# Tuning a nanobody against a Prolixibacter stress responsive alpha/beta barrel protein

The nanobody covers a surface of helices and neighboring strands on its target, a stress responsive alpha/beta barrel protein from Prolixibacter. Hydrophobic side chains lie among charged ones across this patch.

Target sequence, possibly one domain of the protein: MINHTVLFKMKDFDSSSAKKEAIEKLTAALLNLKNEISELKHIEVNQHYTLDAPSFDICLVTHFENIDDLDVYRVHPEHLKVIDLVKELTTERAAVDFNF

Starting nanobody: QVQLQESGGGLVMTGGSLRLSCAVSGRTVSDVNMAWFRQAPGKEREFVSGMFSQTGITYSADSVKDRFTISRDKTKNTVYLQMNSLKPEDTAVYYCAAESGGASDALHFEKDMDYWGQGTQVTVSS

Computed backbone of the complex, before any changes:
């Protein structure tokens, strides 16, 4: 199987509550991909244990049967909509893909 | 450094076809994410079609997905945009762009592109 793990750093927000709302909005959008994309076999979304993370704020873990299924996910319309939200709310992204 | 050179633009009638070429130098075409963008007069530059380097999987903007196809030729180190069933609305300067990091999950954000060609004009007449 393929593990696609992604880290996001949130943009600066005017308040802690604005940042928390943005994290919740992005988390909900990410988790909903499981309902829309059959190739997405597993999803986890976790946040840093404090709102003032020193580097990355959110960890996304996704599982796919193979690389072709990961690519179907990447170009899926519902995923592209979530990527638009990622670009609105986040400033940095890092990713690693590995076999397990 | 990646350098991109577009060619193949020109004047074509409605319903016609063109193939644009983007010669890639400095890197192998299979090592960079590639995208085509276009800009019509008085409009913002918009995504047309893109290809992920890893597997060569592609996607296109909804307005062109039935008519335009992105492809690559590894031996010529070139990316193509096959444009079929052209409409006057397709009139624009077409740019190829490259993103050299492998971390991007999407190709439709022009600000994520590291390298740009100079553009080639496509004009579709009635």
């Amino acid at each position: 199987m393929i593990n696609h793990t992604v880290l996001f750093k949130m943009k600066d927000f005017d308040s802690s509550s604005a940042k928390k709302e943005a994290i919740e909005k992005l988390t909900a959008a990410l988790l909903n991909l499981k309902n829309e994309i059959s190739e997405l076999k597993h999803i986890e979304v976790n946040q840093h244990y404090t709102l003032d993370a020193p580097s990355f704020d959110i960890c996304l873990v996704t599982h796919f049967e193979n690389i072709d299924d990961l690519d179907v996910y990447r170009v899926h319309p519902e995923h592209l909509k979530v990527i638009d939200l990622v670009k609105e709310l986040t400033t940095e992204r890092a990713a690693v893909d590995f076999n397990f | 450094q990646v350098q991109l050179q577009e060619s193949g633009g020109g004047l074509v009638m409605t319903g016609g076809s063109l193939r644009l070429s983007c010669a890639v130098s400095g890197r192998t075409v299979s090592d960079v994410n590639m995208a085509w963008f276009r800009q019509a007069p008085g409009k913002e530059r918009e995504f047309v079609s893109g290809m992920f380097s890893q597997t060569g999987i592609t996607y296109s903007a909804d307005s062109v997905k039935d008519r335009f196809t992105i492809s690559r030729d590894k031996t010529k180190n070139t990316v193509y945009l096959q444009m079929n069933s052209l409409k006057p609305e397709d009139t624009a300067v077409y740019y190829c762009a490259a993103e050299s990091g492998g971390a991007s999950d999407a190709l439709h954000f022009e600000k994520d592109m590291d390298y740009w060609g100079q553009g080639t004009q496509v004009t579709v007449s009635s």

Numbering is sequential along each chain and follows no antibody scheme. All structures and binding effects here are computed predictions, not experimental measurements. Each candidate is built on and compared with the template, the best design so far.

## 1. S104M

Binder S104, in CDR3, only grazes target R93. With methionine, predicted affinity is about the same, and the change is not kept. The M104 backbone hydrogen-bonds to target R74, while binder Q54 and A103 meet target I67 and A95 respectively. These added contacts bring no clear benefit.

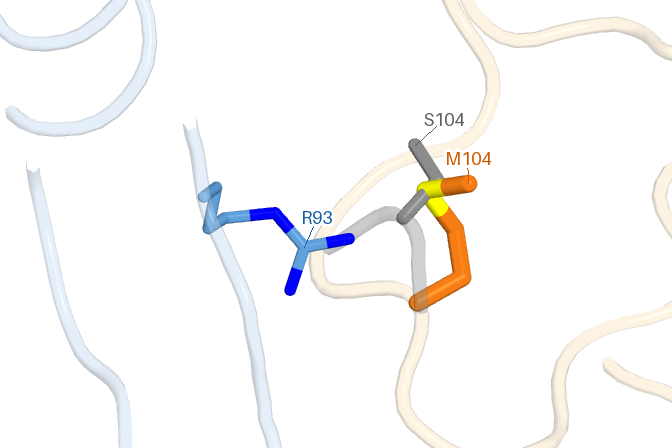
S104M near target R93, with the old side chain gray, the new one orange and target residues blue. Only one of the repeated predictions is pictured each time, with dashes for its possible hydrogen bonds; a bond that most other predictions lack is treated as absent in the text.

## 2. T58S

In CDR2, binder T58 has marginal contact with target V75. Serine leaves predicted binding essentially unchanged, so the template stays. S58 is just as peripheral, suggesting that the threonine methyl group contributes little.

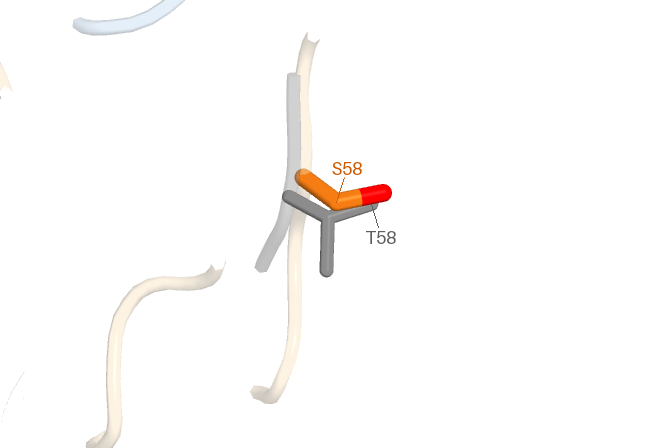
T58S, with no target residue near enough to be drawn.

## 3. D112E

Binder D112, in CDR3, forms a salt bridge with target K87. The glutamate candidate is predicted to bind about as tightly and is set aside. E112 loses the bridge and merely brushes target R93, while binder Q54, S104 and D105 gain contacts with target I67, R74 and H4 respectively. Either these compensate or the bridge matters little.

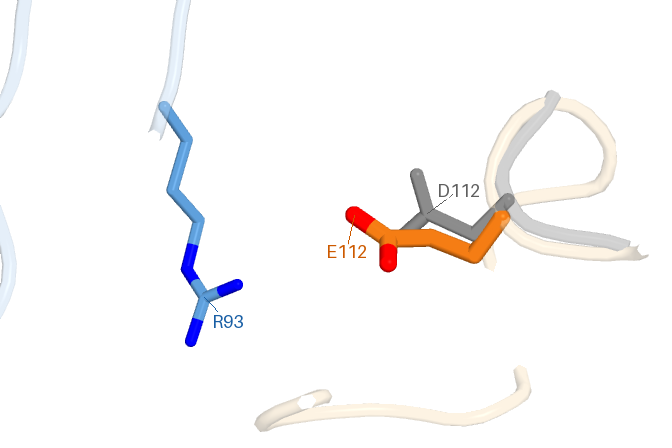
D112E near target R93, with the old binder laid onto the new pose.

## 4. F52W/D105N

Binder F52, in CDR2, rests against target R74 and V75. Binder D105, in CDR3, forms salt bridges with target R74 and R93, hydrogen-bonds to H4, and contacts H79 and I83. Together the changes are predicted to impair binding and are dropped. The candidate cannot be placed reliably on the target. The larger ring, the lost charge or both could be responsible.

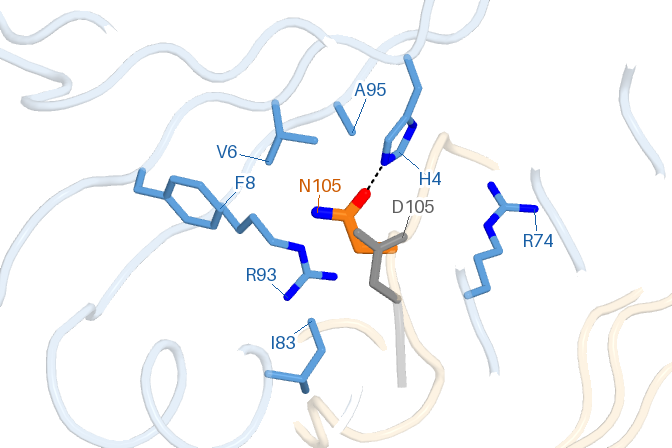
D105N among target residues including H4, R74, I83 and R93.

## 5. F109E

The ring of binder F109, in CDR3, lies against target I83 and K87. Predicted affinity is lower with glutamate, so phenylalanine stays. The new binding geometry is uncertain, but a charged group is probably a poor replacement for a ring covering nonpolar surface.

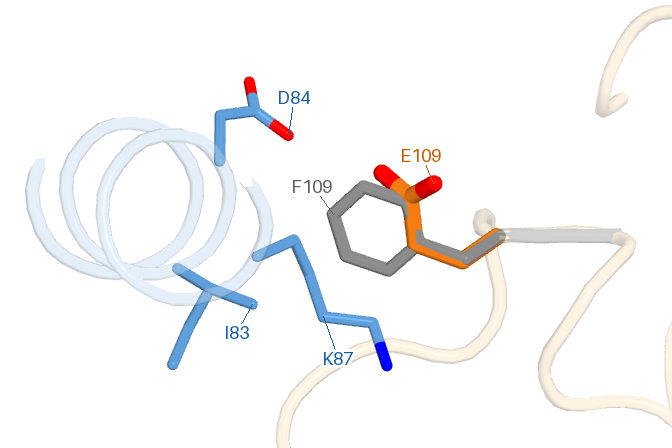
F109E laid onto the earlier design's pose, beside target I83, D84 and K87.

## 6. F109Q

Neutral glutamine now replaces the same binder ring over target I83 and K87. This candidate is predicted to bind more weakly and is discarded. Its contacts cannot be assigned with confidence. Since glutamine carries no charge, lost hydrophobic contact is the likelier explanation for both replacements.

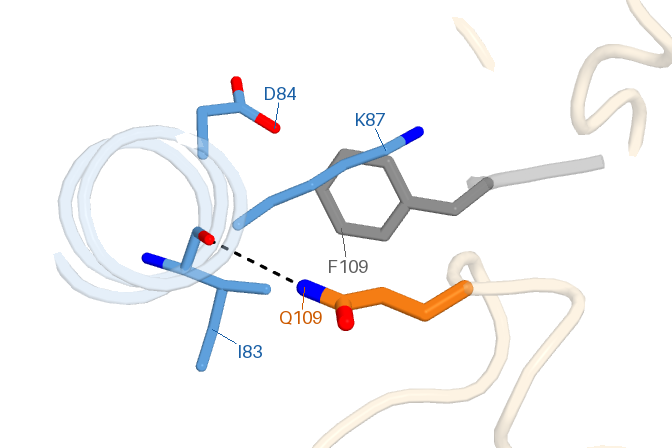
F109Q beside target I83, D84 and K87.

## 7. S104I

Binder S104, at the edge of target R93, becomes isoleucine. The change is predicted to improve binding and enters the template. The I104 backbone hydrogen-bonds to target R74, and binder T55 and A103 settle against target I67 and A95 respectively. Methionine makes the same backbone bond without benefit, so the difference may lie in isoleucine's beta-branching, which restricts the shapes a loop can adopt.

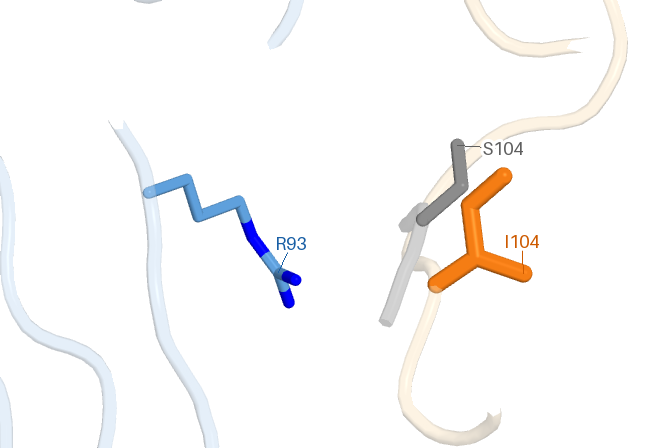
S104I near target R93.

## 8. F109Q

On the template carrying S104I, binder F109 still covers target I83 and K87. With glutamine there, predicted affinity is again lower, and the template stands. Q109 remains against K87 but loses I83, supporting the idea that the ring's hydrophobic contact matters.

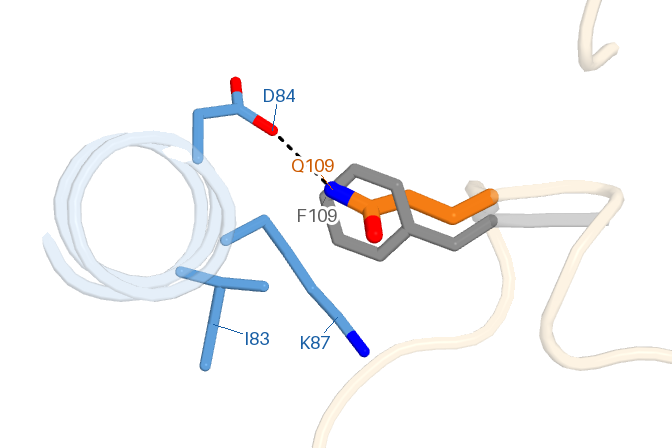
F109Q with target I83, D84 and K87.

## 9. Y59S/D112H

Binder Y59, in CDR2, spans target V75 and L80, while binder D112 has no consistent partner in this template. The candidate is predicted to bind far more weakly and is not kept. No dependable pose emerges. Removing an aromatic ring from two hydrophobic residues is a plausible cause, although the histidine may also contribute.

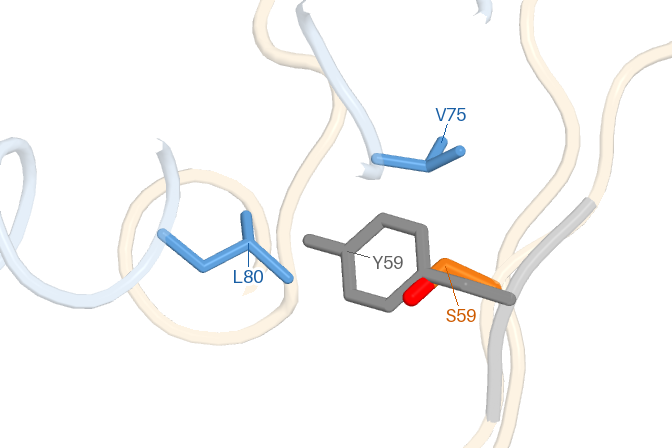
Y59S laid onto the earlier design's pose, near target V75 and L80.

## 10. Q54R

Binder Q54, in CDR2, lightly brushes target I67. Arginine is predicted to impair binding, so glutamine remains. The candidate's placement is uncertain, and the slight original contact does not explain the result.

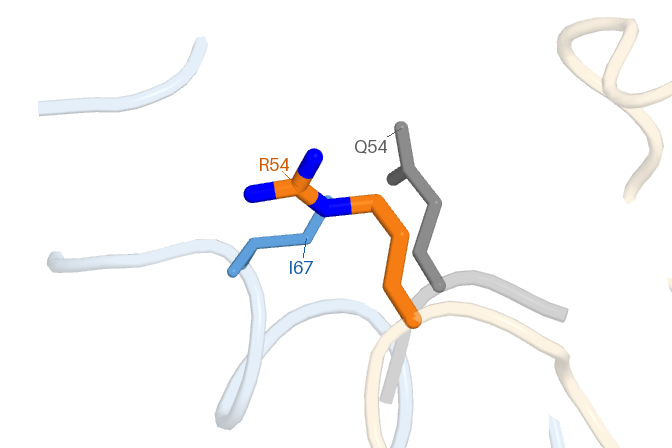
Q54R near target I67.

## 11. I57L/A106F

Binder I57, in CDR2, sits against target D71, V72 and V75, and binder A106, in CDR3, just reaches target I83. Predicted affinity is lower for the pair, and neither change is retained.

L57 loses target V72, while F106 contacts target H79, I83 and V86. Binder F109 also reaches V86, but binder T55 leaves target I67 and binder H108 loses its hydrogen bond to target D84. The new packing may cost more in disturbed neighbors than it returns.

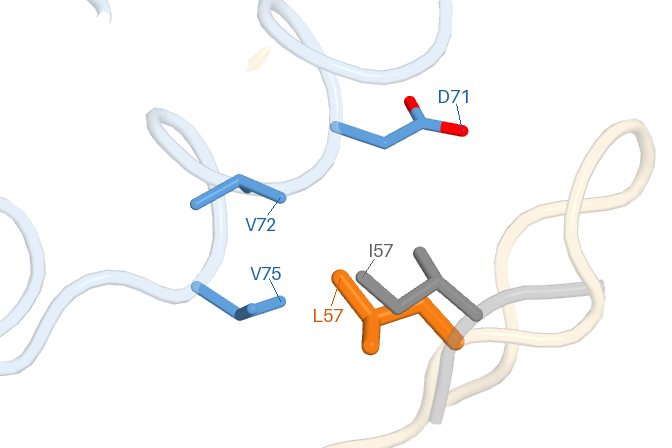
I57L beside target D71, V72 and V75.

## 12. T55Y

Binder T55, in CDR2, nestles against target I67, D68 and D71 and hydrogen-bonds to D71. With tyrosine, the nanobody is predicted to bind more weakly, so threonine stays.

The pose shifts, putting Y55 on target V75. Binder Q54 now bonds to target D71 and binder Y59 reaches target I83, but binder F52 loses target R74 and binder I57 loses target D71 and V72. The ring is probably too large for threonine's niche.

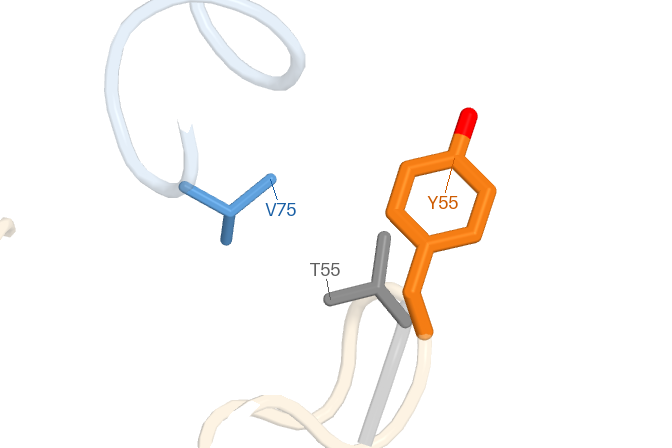
T55Y near target V75, with the old binder laid onto the new pose.

## 13. F109E

Glutamate replaces binder F109 over target I83 and K87, this time with S104I present. The change is predicted to impair binding and is dropped. E109 forms a salt bridge with K87, but loses I83 and sits near negatively charged target D84. Repulsion and lost hydrophobic contact likely outweigh the bridge.

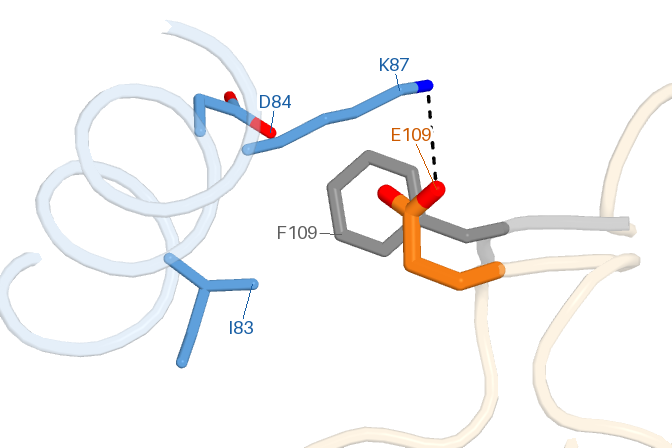
F109E with target I83, D84 and K87.

## 14. S53G/T58F

Both positions lie in binder CDR2, where S53 has no stable target contact and T58 skims target V75. Predicted affinity is much higher, and this candidate becomes the template.

G53 and F58 engage the target no more than their predecessors, while binder I57 trades target V72 for D68. These contacts do not explain so large a gain. An effect on loop shape is possible, and neither change can be credited alone.

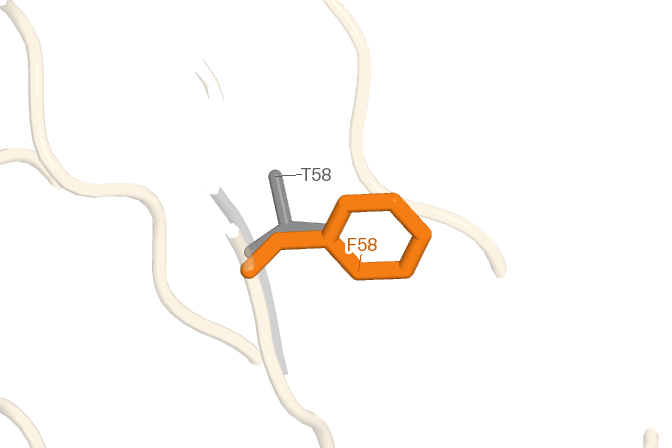
T58F, with no target residue near enough to be drawn.

## 15. A103T

Binder A103, in CDR3, touches target A95 and hydrogen-bonds through its backbone to target R93. The threonine candidate is predicted to bind more tightly and takes over as the template. T103 makes backbone hydrogen bonds to both target R74 and R93, although the A95 contact disappears and binder D105 leaves target I83. A beta-branched residue may help hold the backbone toward both arginines.

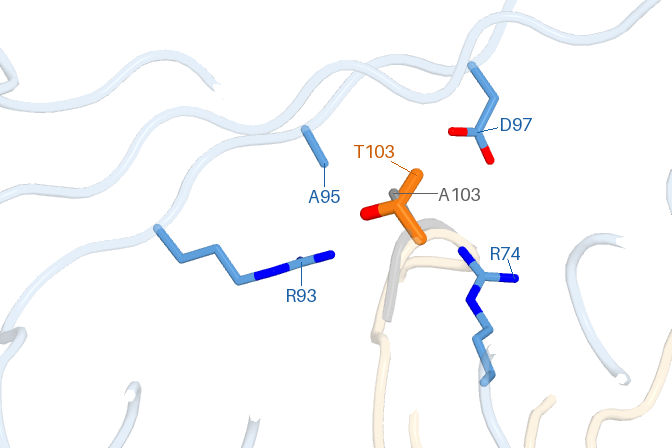
A103T among target R74, R93, A95 and D97.

## 16. I57L/I104W

Binder I57 now contacts target D68, D71 and V75, and the backbone of binder I104 bonds to target R74. The pair is predicted to impair binding severely, so both isoleucines stay.

L57 touches target D71 and V72, and W104 leans on target R93 without the R74 bond. Binder T55 loses target D68, while binder D105 regains target I83. Both changes remove beta-branching and could upset the fit, but their effects cannot be separated.

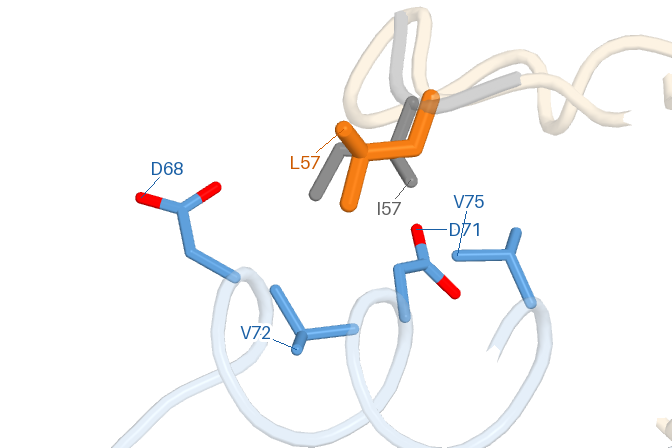
I57L beside target D68, D71, V72 and V75.

## 17. F52N/D105Y

Binder F52 lies against target D71, R74 and V75, while binder D105 bridges target R74 and R93, bonds to H4 and touches H79. Predicted affinity is far lower, and the candidate is discarded. Its position on the target is unresolved. It gives up both an aromatic contact and a negative charge, and either loss could matter.

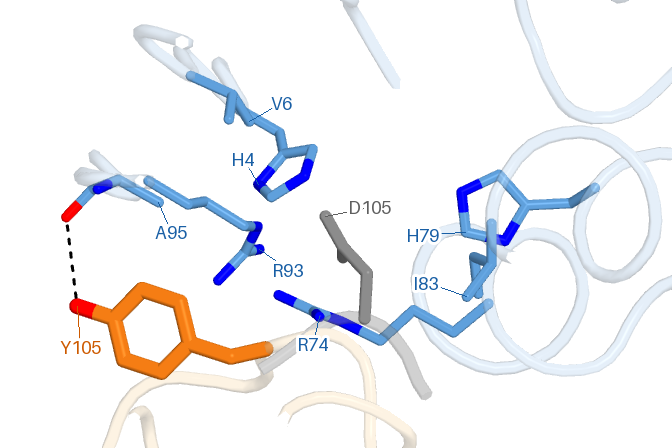
D105Y among target residues including H4, R74, H79 and R93.

## 18. D105N

Binder D105, held between target H4, R74 and R93, becomes asparagine, which is similar in size but neutral. The candidate is predicted to bind far more weakly, so aspartate stays. N105 keeps the H4 hydrogen bond but loses both salt bridges and the contact with target H79. Binder T103 also loses its bond to R93. With shape nearly preserved, charge appears to be the decisive property.

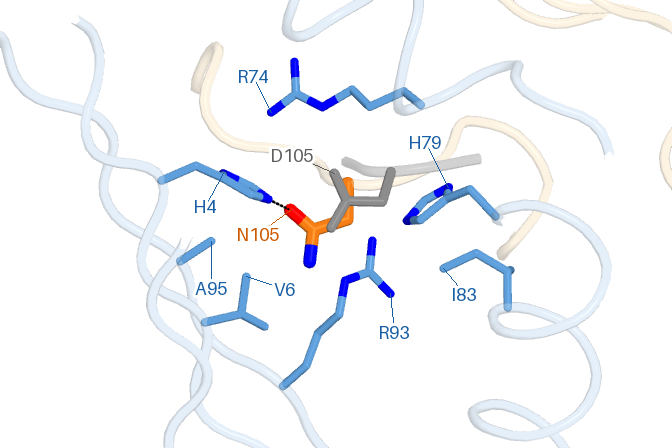
D105N among target residues including H4, R74, H79 and R93.

## What the predictions favor

The best design carries S53G/T58F/A103T/S104I and is predicted to bind far more tightly than the starting nanobody, with a confidently modelled interface.

Final sequence: QVQLQESGGGLVMTGGSLRLSCAVSGRTVSDVNMAWFRQAPGKEREFVSGMFGQTGIFYSADSVKDRFTISRDKTKNTVYLQMNSLKPEDTAVYYCAAESGGTIDALHFEKDMDYWGQGTQVTVSS

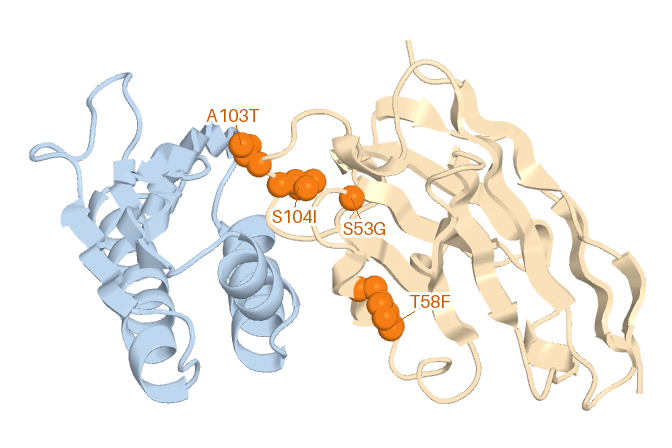
The final complex, with the target pale blue, the binder pale orange and side chains that differ from the start as orange spheres.

In binder CDR3, the predictions favor a negative charge at 105, facing target R74 and R93. Beside it, beta-branched T103 and I104 offer backbone hydrogen bonds to those arginines. Binder 109 does best with a hydrophobic ring over target I83 and K87. Binder H108 bonds to target D84, and binder D112 adds a seemingly dispensable bridge to target K87.

In binder CDR2, the favored arrangement has hydrophobic F52, I57 and Y59 around target V75, with a small hydrogen-bonding residue at 55 facing target D71. Binder G53 and F58 are favored as a pair despite little direct contact.

The predictions argue against neutralizing binder 105, making 109 polar, or placing tyrosine at 55 or arginine at 54. Replacements at 52, 57, 59 and 106, and tryptophan at 104, also call for caution, though the evidence against them comes only from paired changes.